The site on this target, a Rap1a immunity protein domain-containing protein from a Betaproteobacteria bacterium, posed a problem of mixed chemistry. Its helices and loops placed nonpolar side chains among lysines and aspartates, so a binder had to cover greasy surface without stranding charged groups away from water.

Target sequence: MRMVATAVLVLALLPSAPAARSEQARLDKAVDLLQQQSQTGKGEFIAFINAAGSAYSWVNAELGIKDAGQRLFCPPPGKSLTSRDYAHIAVAEYRKSKQAYAQRVEYPLDVLSLALLRGLQDTFPCK

Starting binder, a 121-residue nanobody: EVQLVESGGGLVQPGGSLRLSCAASGFDFGLYNMSWVRQAPGKGLEWVATIYVPPGFWDYVDSVKGRFTISRDNAKKSLYLQMNSLRAEDTAVYYCAKLRTRRGKNYIDYRGQGTLVTVSS

The predicted pose of the binder on its target:
Amino acid sequence: MRMVATAVLVLALLPSAPAARSEQARLDKAVDLLQQQSQTGKGEFIAFINAAGSAYSWVNAELGIKDAGQRLFCPPPGKSLTSRDYAHIAVAEYRKSKQAYAQRVEYPLDVLSLALLRGLQDTFPCK
Amino acid sequence: EVQLVESGGGLVQPGGSLRLSCAASGFDFGLYNMSWVRQAPGKGLEWVATIYVPPGFWDYVDSVKGRFTISRDNAKKSLYLQMNSLRAEDTAVYYCAKLRTRRGKNYIDYRGQGTLVTVSS
């Protein structure tokens, strides 16, 4: 049996790479499930993201009472964020910045909550 | 390679309408906030409108509210600006912009070559 060894094959065999890829795939699947559940409004991931989004929105509103410059994110006036909006924002943030979450692949809900916060700030910047 | 190609500019009388289009390629269009910005002759760049990633979220500079409508079609990777009730002060080169956001602030990541809108009698 003839073994072909190249520098690329050696790099592909580095320790932790197979485990990191497996955990990354599980995280990617959780994000896919959130997107699917946002369309029906049912499931544990959409329920979680809605609760996290509501909490962030309340914190944001309380910060803004005394000083609008303290708000973490600034949605357009007259619009309320829905569970589907929260899901869209979290999914979009995760997918455009996957590497920022690589150290947390064991904790999908932690990743989703962080992605939602960062996504809200990036989607609705304050002046 | 990111490309943004604006079209639909031209000469129009005051009170007229134009619809600008921007064809985007080279990036995942639906994941980014997009803007129209404009530059009047001899002036700096002015923000006009932003459309956000979630459906139903947008914002406009006060001078165009009620007259301009920003929209997007993610399936066609296209951004639009419907401009009604045009005024001489709307005369400018209009640019489509892909935004980069960091720490809650938007920055223009890429913009196209622009399309000229002239509002004149």

Residues are numbered sequentially along each chain, not by an antibody scheme. All structures and outcomes were computed rather than measured, and each change in binding reflects how a model judged the variant's predicted interface.

## Step 1: Leucine at 57

Leucine went in place of Phe57, a CDR2 residue that lay against the target's Lys79, Leu81, Asp85 and Phe124. The mutation was a predicted loss for binding, and the starting design remained the running best. The variant could not be placed reliably, but leucine probably covered this patch less well than a flat ring.

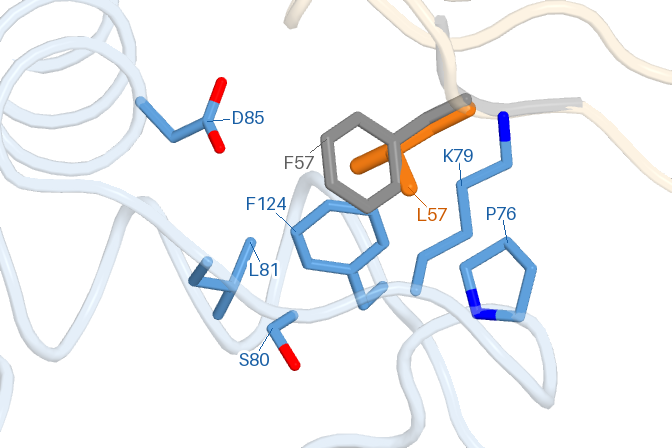
Leucine (orange) in place of Phe57 (gray), overlaid on the earlier pose, with target residues including Lys79, Leu81, Asp85 and Phe124 in blue. These views use one predicted model apiece and draw its polar contacts as dashes; the text counts only contacts that most of the models share.

## Step 2: Isoleucine at 56

Isoleucine was tried in place of Gly56 in CDR2, whose backbone hydrogen-bonded to the target's Lys79. The predicted outcome was a large loss of affinity, and glycine stayed. No dependable binding geometry emerged. A bulky, branched side chain may have distorted the loop that presented this bond.

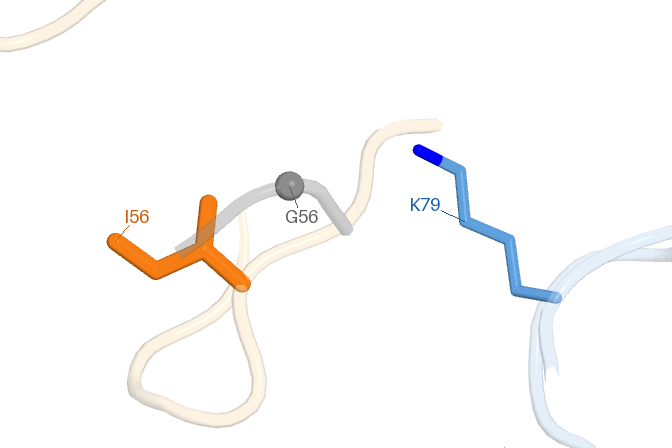
Isoleucine in place of Gly56, overlaid on the earlier pose beside target Lys79.

## Step 3: Glutamine at 32

This step put glutamine in place of Tyr32, a CDR1 residue resting on the target's Lys96. The binder was predicted to be much looser than the running best, so tyrosine was kept. Glutamine's contacts were uncertain, but it presumably lacked the broad face that an aromatic ring offers to a lysine's long side chain.

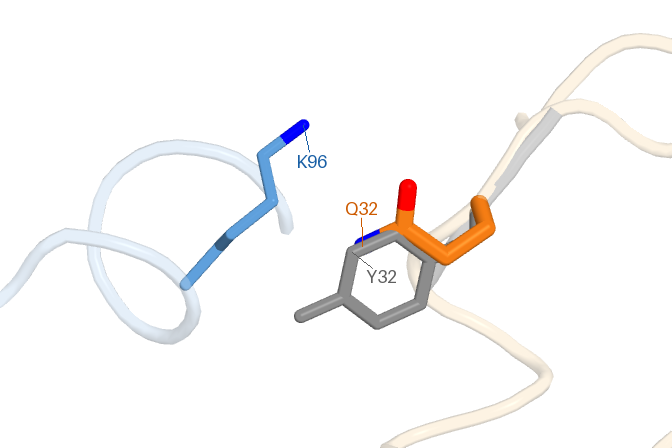
Glutamine in place of Tyr32, with target Lys96.

## Step 4: Phenylalanine at 33

Phenylalanine went in place of Asn33 in CDR1, which hydrogen-bonded to the backbone of the target's Thr123. With this mutation, the binder was expected to grip far more loosely than the running best, and it was set aside. The modelled complex was unreliable, though the ring's inability to make that bond was a plausible cause.

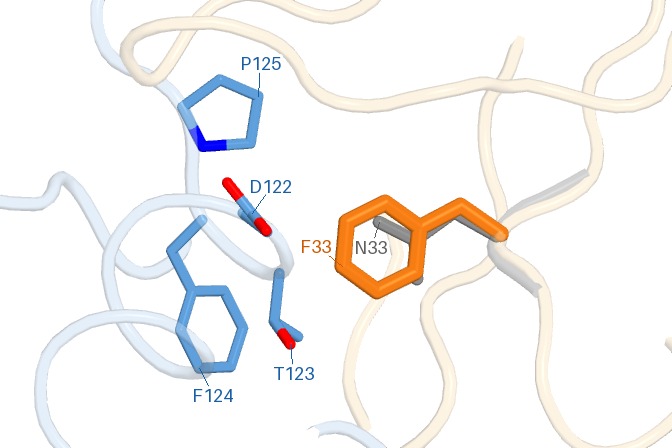
Phenylalanine in place of Asn33, overlaid on the earlier pose near target Asp122 through Pro125.

## Step 5: Tryptophan at 56

Tryptophan in place of Gly56 revisited the backbone link to the target's Lys79. It was a large loss for predicted binding, leaving the running best unchanged. The variant had no trustworthy placement. As with isoleucine, the loop probably had too little room for the side chain.

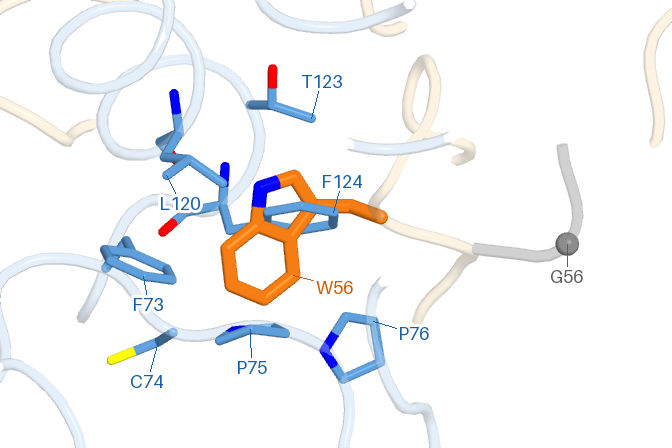
Tryptophan in place of Gly56, overlaid on the earlier pose near target Phe73, Pro76, Leu120 and Phe124.

## Step 6: Tyrosine at 54

Tyrosine was put in place of Pro54, which sat in CDR2 against the target's Ile89. The prediction was a steep fall in affinity, and proline stayed. The new contacts could not be assigned. Exchanging a compact, rigid residue for a large one may have both loosened the loop and crowded the target helix.

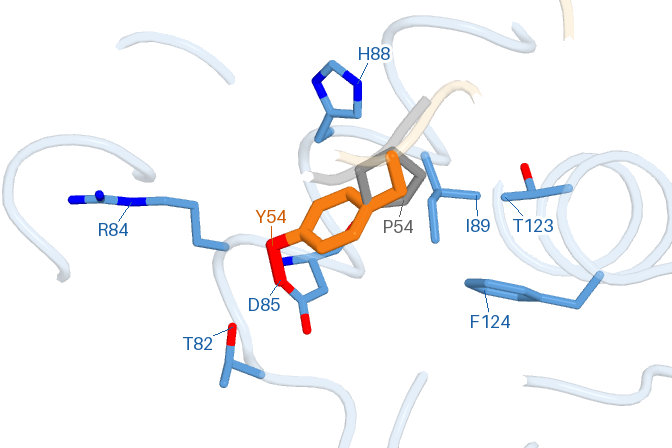
Tyrosine in place of Pro54, with target residues including Asp85, His88 and Ile89.

## Step 7: Serine at 33

Serine went in place of Asn33, the hydrogen-bond partner of the target's Thr123 backbone. This likely made a far looser binder than the running best, according to the model, and was dropped. The binding geometry was unclear. Serine can form hydrogen bonds, but perhaps could not reach as far as asparagine.

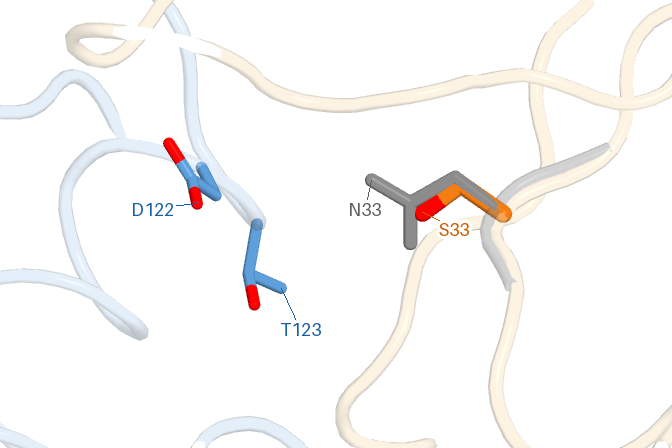
Serine in place of Asn33, overlaid on the earlier pose near target Asp122 and Thr123.

## Step 8: Leucine at 33

Leucine in place of Asn33 set a side chain of similar size opposite the target's Thr123. The predicted grip was much weaker than that of the running best, so asparagine remained. Although no reliable complex resulted, the variants here together suggested that the position needed both the reach and the polarity of asparagine's amide.

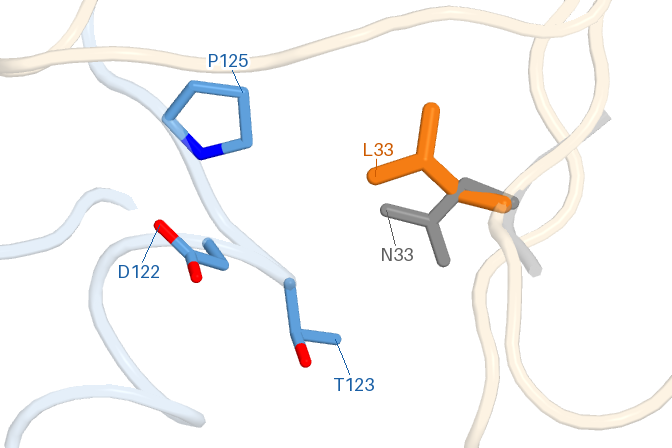
Leucine in place of Asn33, with target Asp122, Thr123 and Pro125.

## Step 9: Leucine at 55

Leucine was tried in place of Pro55, a CDR2 residue leaning on the target's His88. This was a heavy loss for computed binding and was not kept. Where leucine would sit remained uncertain. Consecutive prolines restrict a backbone, so losing one may have let CDR2 drift from its binding shape.

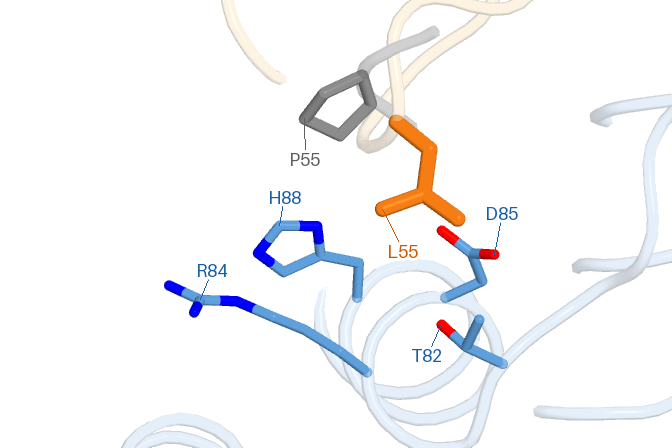
Leucine in place of Pro55, overlaid on the earlier pose near target Thr82, Arg84, Asp85 and His88.

## Step 10: Serine at 57

Serine went in place of Phe57, whose ring met the target's Lys79, Leu81, Asp85 and Phe124. Predicted affinity fell sharply, and the running best stood. The model settled on no clear arrangement, but so small and polar a residue probably gave up most of the ring's packing.

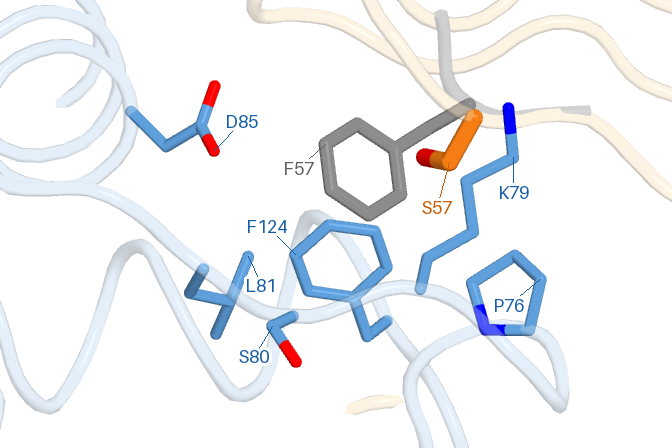
Serine in place of Phe57, overlaid on the earlier pose near target Lys79, Leu81, Asp85 and Phe124.

## Step 11: Asparagine at 53

Asparagine was put in place of Val53 in CDR2, which only grazed the target's Ala92 and Thr123. The variant was modelled as a looser binder than the running best and was discarded. It could not be positioned with confidence, and valine's faint contacts did not explain the loss.

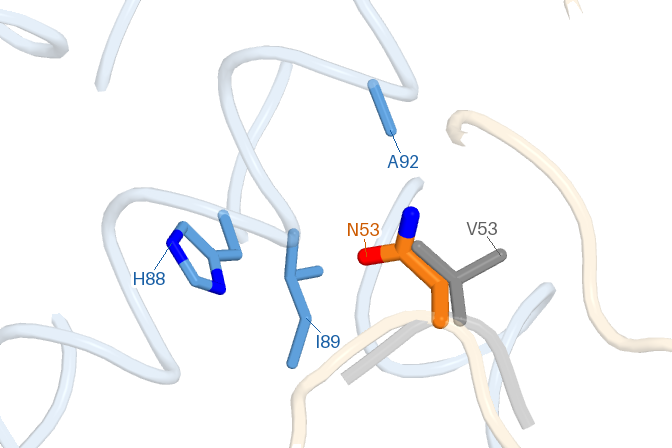
Asparagine in place of Val53, with target His88, Ile89 and Ala92.

## Step 12: Glutamine at 58, tyrosine at 104

This step combined glutamine in place of Trp58 in CDR2 with tyrosine in place of Gly104 in CDR3. Trp58 had brushed the target's Pro76, and Gly104 its Pro125 and Cys126. With both mutations, the binder was expected to hold far more loosely than the running best, and neither was kept. No credible complex showed why. Either could have disturbed a loop's shape, but their effects could not be separated.

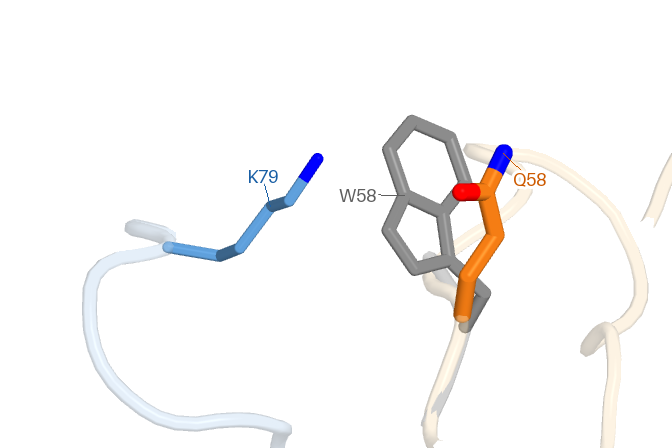
Glutamine in place of Trp58, overlaid on the earlier pose beside target Lys79.

## Step 13: Serines at 56 and 100

Serine went in place of Gly56, whose backbone bonded to the target's Lys79, and in place of Arg100, a CDR3 residue without lasting target contact. The pair was a predicted gain for binding and became the running best.

Ser56 kept the backbone bond and added a hydrogen bond to the target's Asp85, while Ser100 found no regular partner. Serine was plausibly small enough to fit where isoleucine and tryptophan had not, with a hydroxyl suited to a carboxylate. Removing arginine's charge might also have helped near this lysine-rich site, so neither mutation could be credited alone.

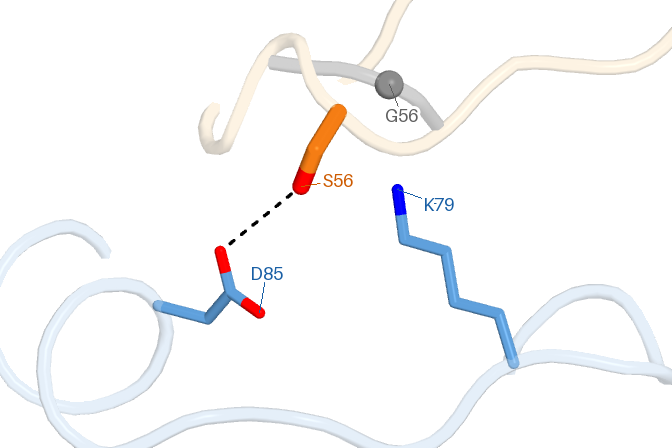
Serine in place of Gly56, with target Lys79 and Asp85.

## Step 14: Tryptophan at 57

Tryptophan was tried in place of Phe57, which now touched the target's Pro76 as well as Lys79, Leu81, Asp85 and Phe124. The computed outcome was a large loss of affinity, and phenylalanine stayed. The new contacts were uncertain, but the larger ring system may not have fitted the space.

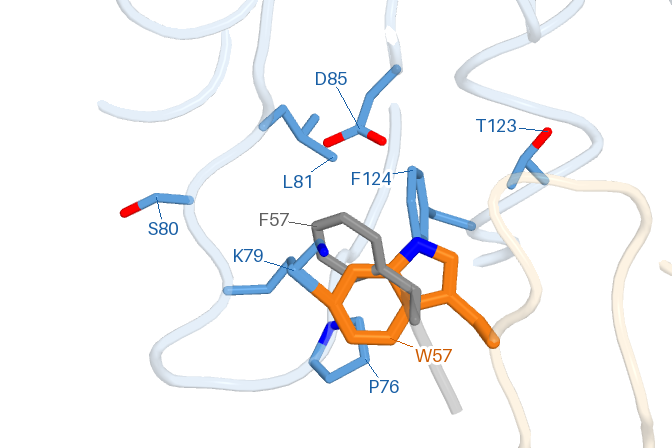
Tryptophan in place of Phe57, with target residues including Pro76, Leu81, Asp85 and Phe124.

## Step 15: Glutamine at 57

Glutamine went in place of Phe57, at the same target patch around Leu81 and Phe124. The binder was predicted to be far looser than the running best, which was retained. No firm placement was found. Taken with leucine, serine and tryptophan, the result suggested that this patch preferred a flat, nonpolar group of phenylalanine's size.

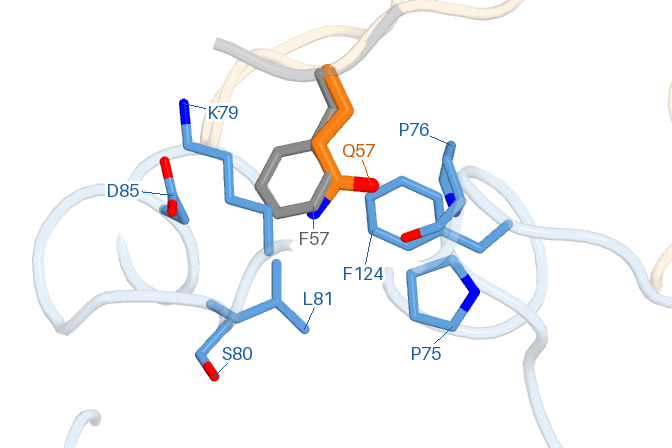
Glutamine in place of Phe57, overlaid on the earlier pose near target Pro76, Leu81, Asp85 and Phe124.

## Step 16: Aspartate at 30

Aspartate was put in place of Gly30, a CDR1 residue with no persistent target contact. Once it was made, the binder was expected to grip more tightly than the running best, and the mutation was carried forward. Asp30 only skimmed the target's His88, too little to explain the gain. Its negative charge may have suited the basic site, or replacing glycine may have steadied the loop.

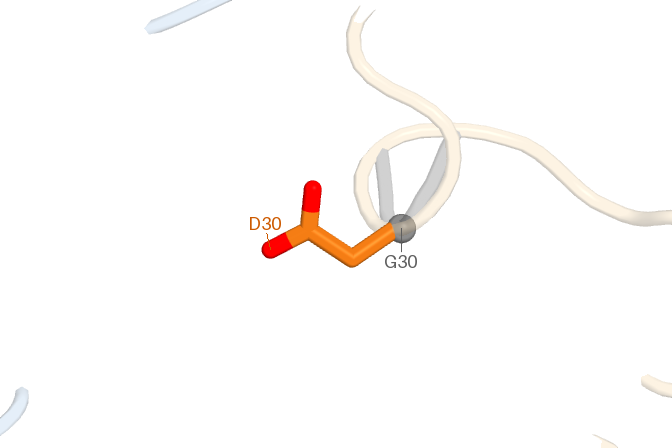
Aspartate in place of Gly30, with no target residue near enough to draw.

## Step 17: Arginine at 106

Arginine went in place of Asn106 in CDR3, which had lightly touched the target's Pro125. This was a gain for predicted binding and gave a new running best. Arg106 lay near the target's Lys127, where like charges would ordinarily repel, so the contacts did not account for the result.

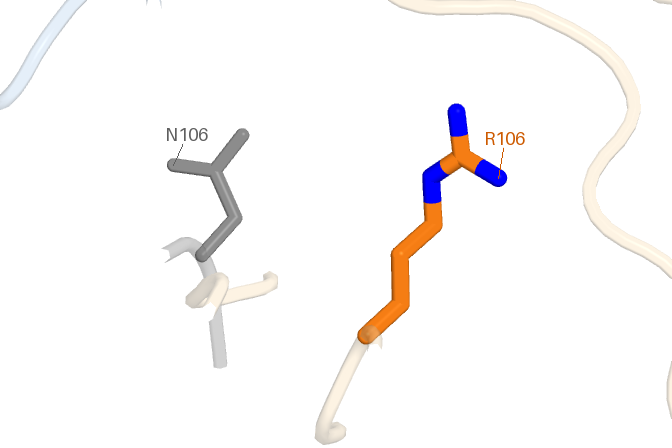
Arginine in place of Asn106, with the earlier binder overlaid on the new pose and no target residue near enough to draw.

## The overall best and what the target wants

The best design carried Asp30, Ser56, Ser100 and Arg106. It was predicted to bind far better than the start, through a confidently modelled interface.

Final sequence: EVQLVESGGGLVQPGGSLRLSCAASGFDFDLYNMSWVRQAPGKGLEWVATIYVPPSFWDYVDSVKGRFTISRDNAKKSLYLQMNSLRAEDTAVYYCAKLSTRRGKRYIDYRGQGTLVTVSS

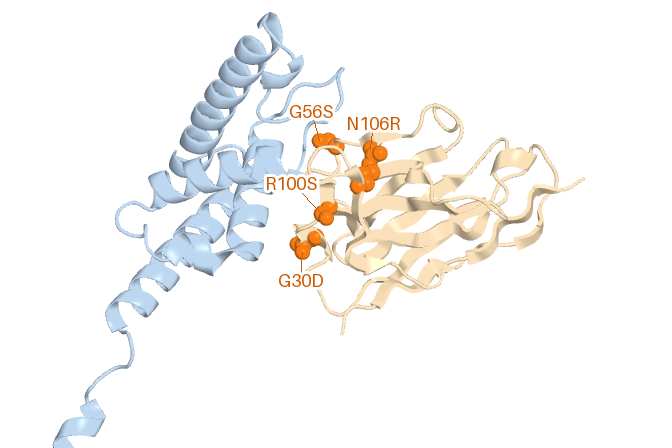
The final complex, with the target pale blue, the binder pale orange and side chains that differ from the start as orange spheres.

The predictions favored an interface centered on CDR2. Position 57 called for phenylalanine against the target's Pro76, Lys79, Leu81, Asp85 and Phe124, with the binder's Tyr52 covering neighboring surface. Position 56 suited a small residue that preserved the backbone bond to target Lys79, and serine also reached Asp85. Valine at 53 and prolines at 54 and 55 were preferred along the target helix bearing His88 and Ile89.

In CDR1, the predictions favored tyrosine at 32 against target Lys96 and asparagine at 33 for the backbone of target Thr123. The binder's Leu31 and Thr101 added packing but, like Tyr52, were never varied. At the rim, aspartate at 30 and arginine at 106 were favored for unclear reasons. The changes to avoid, by these predictions, were bulk at 56, loss of either CDR2 proline, polar substitutes for Tyr32 or Val53, and departures in size or polarity from Asn33 and Phe57.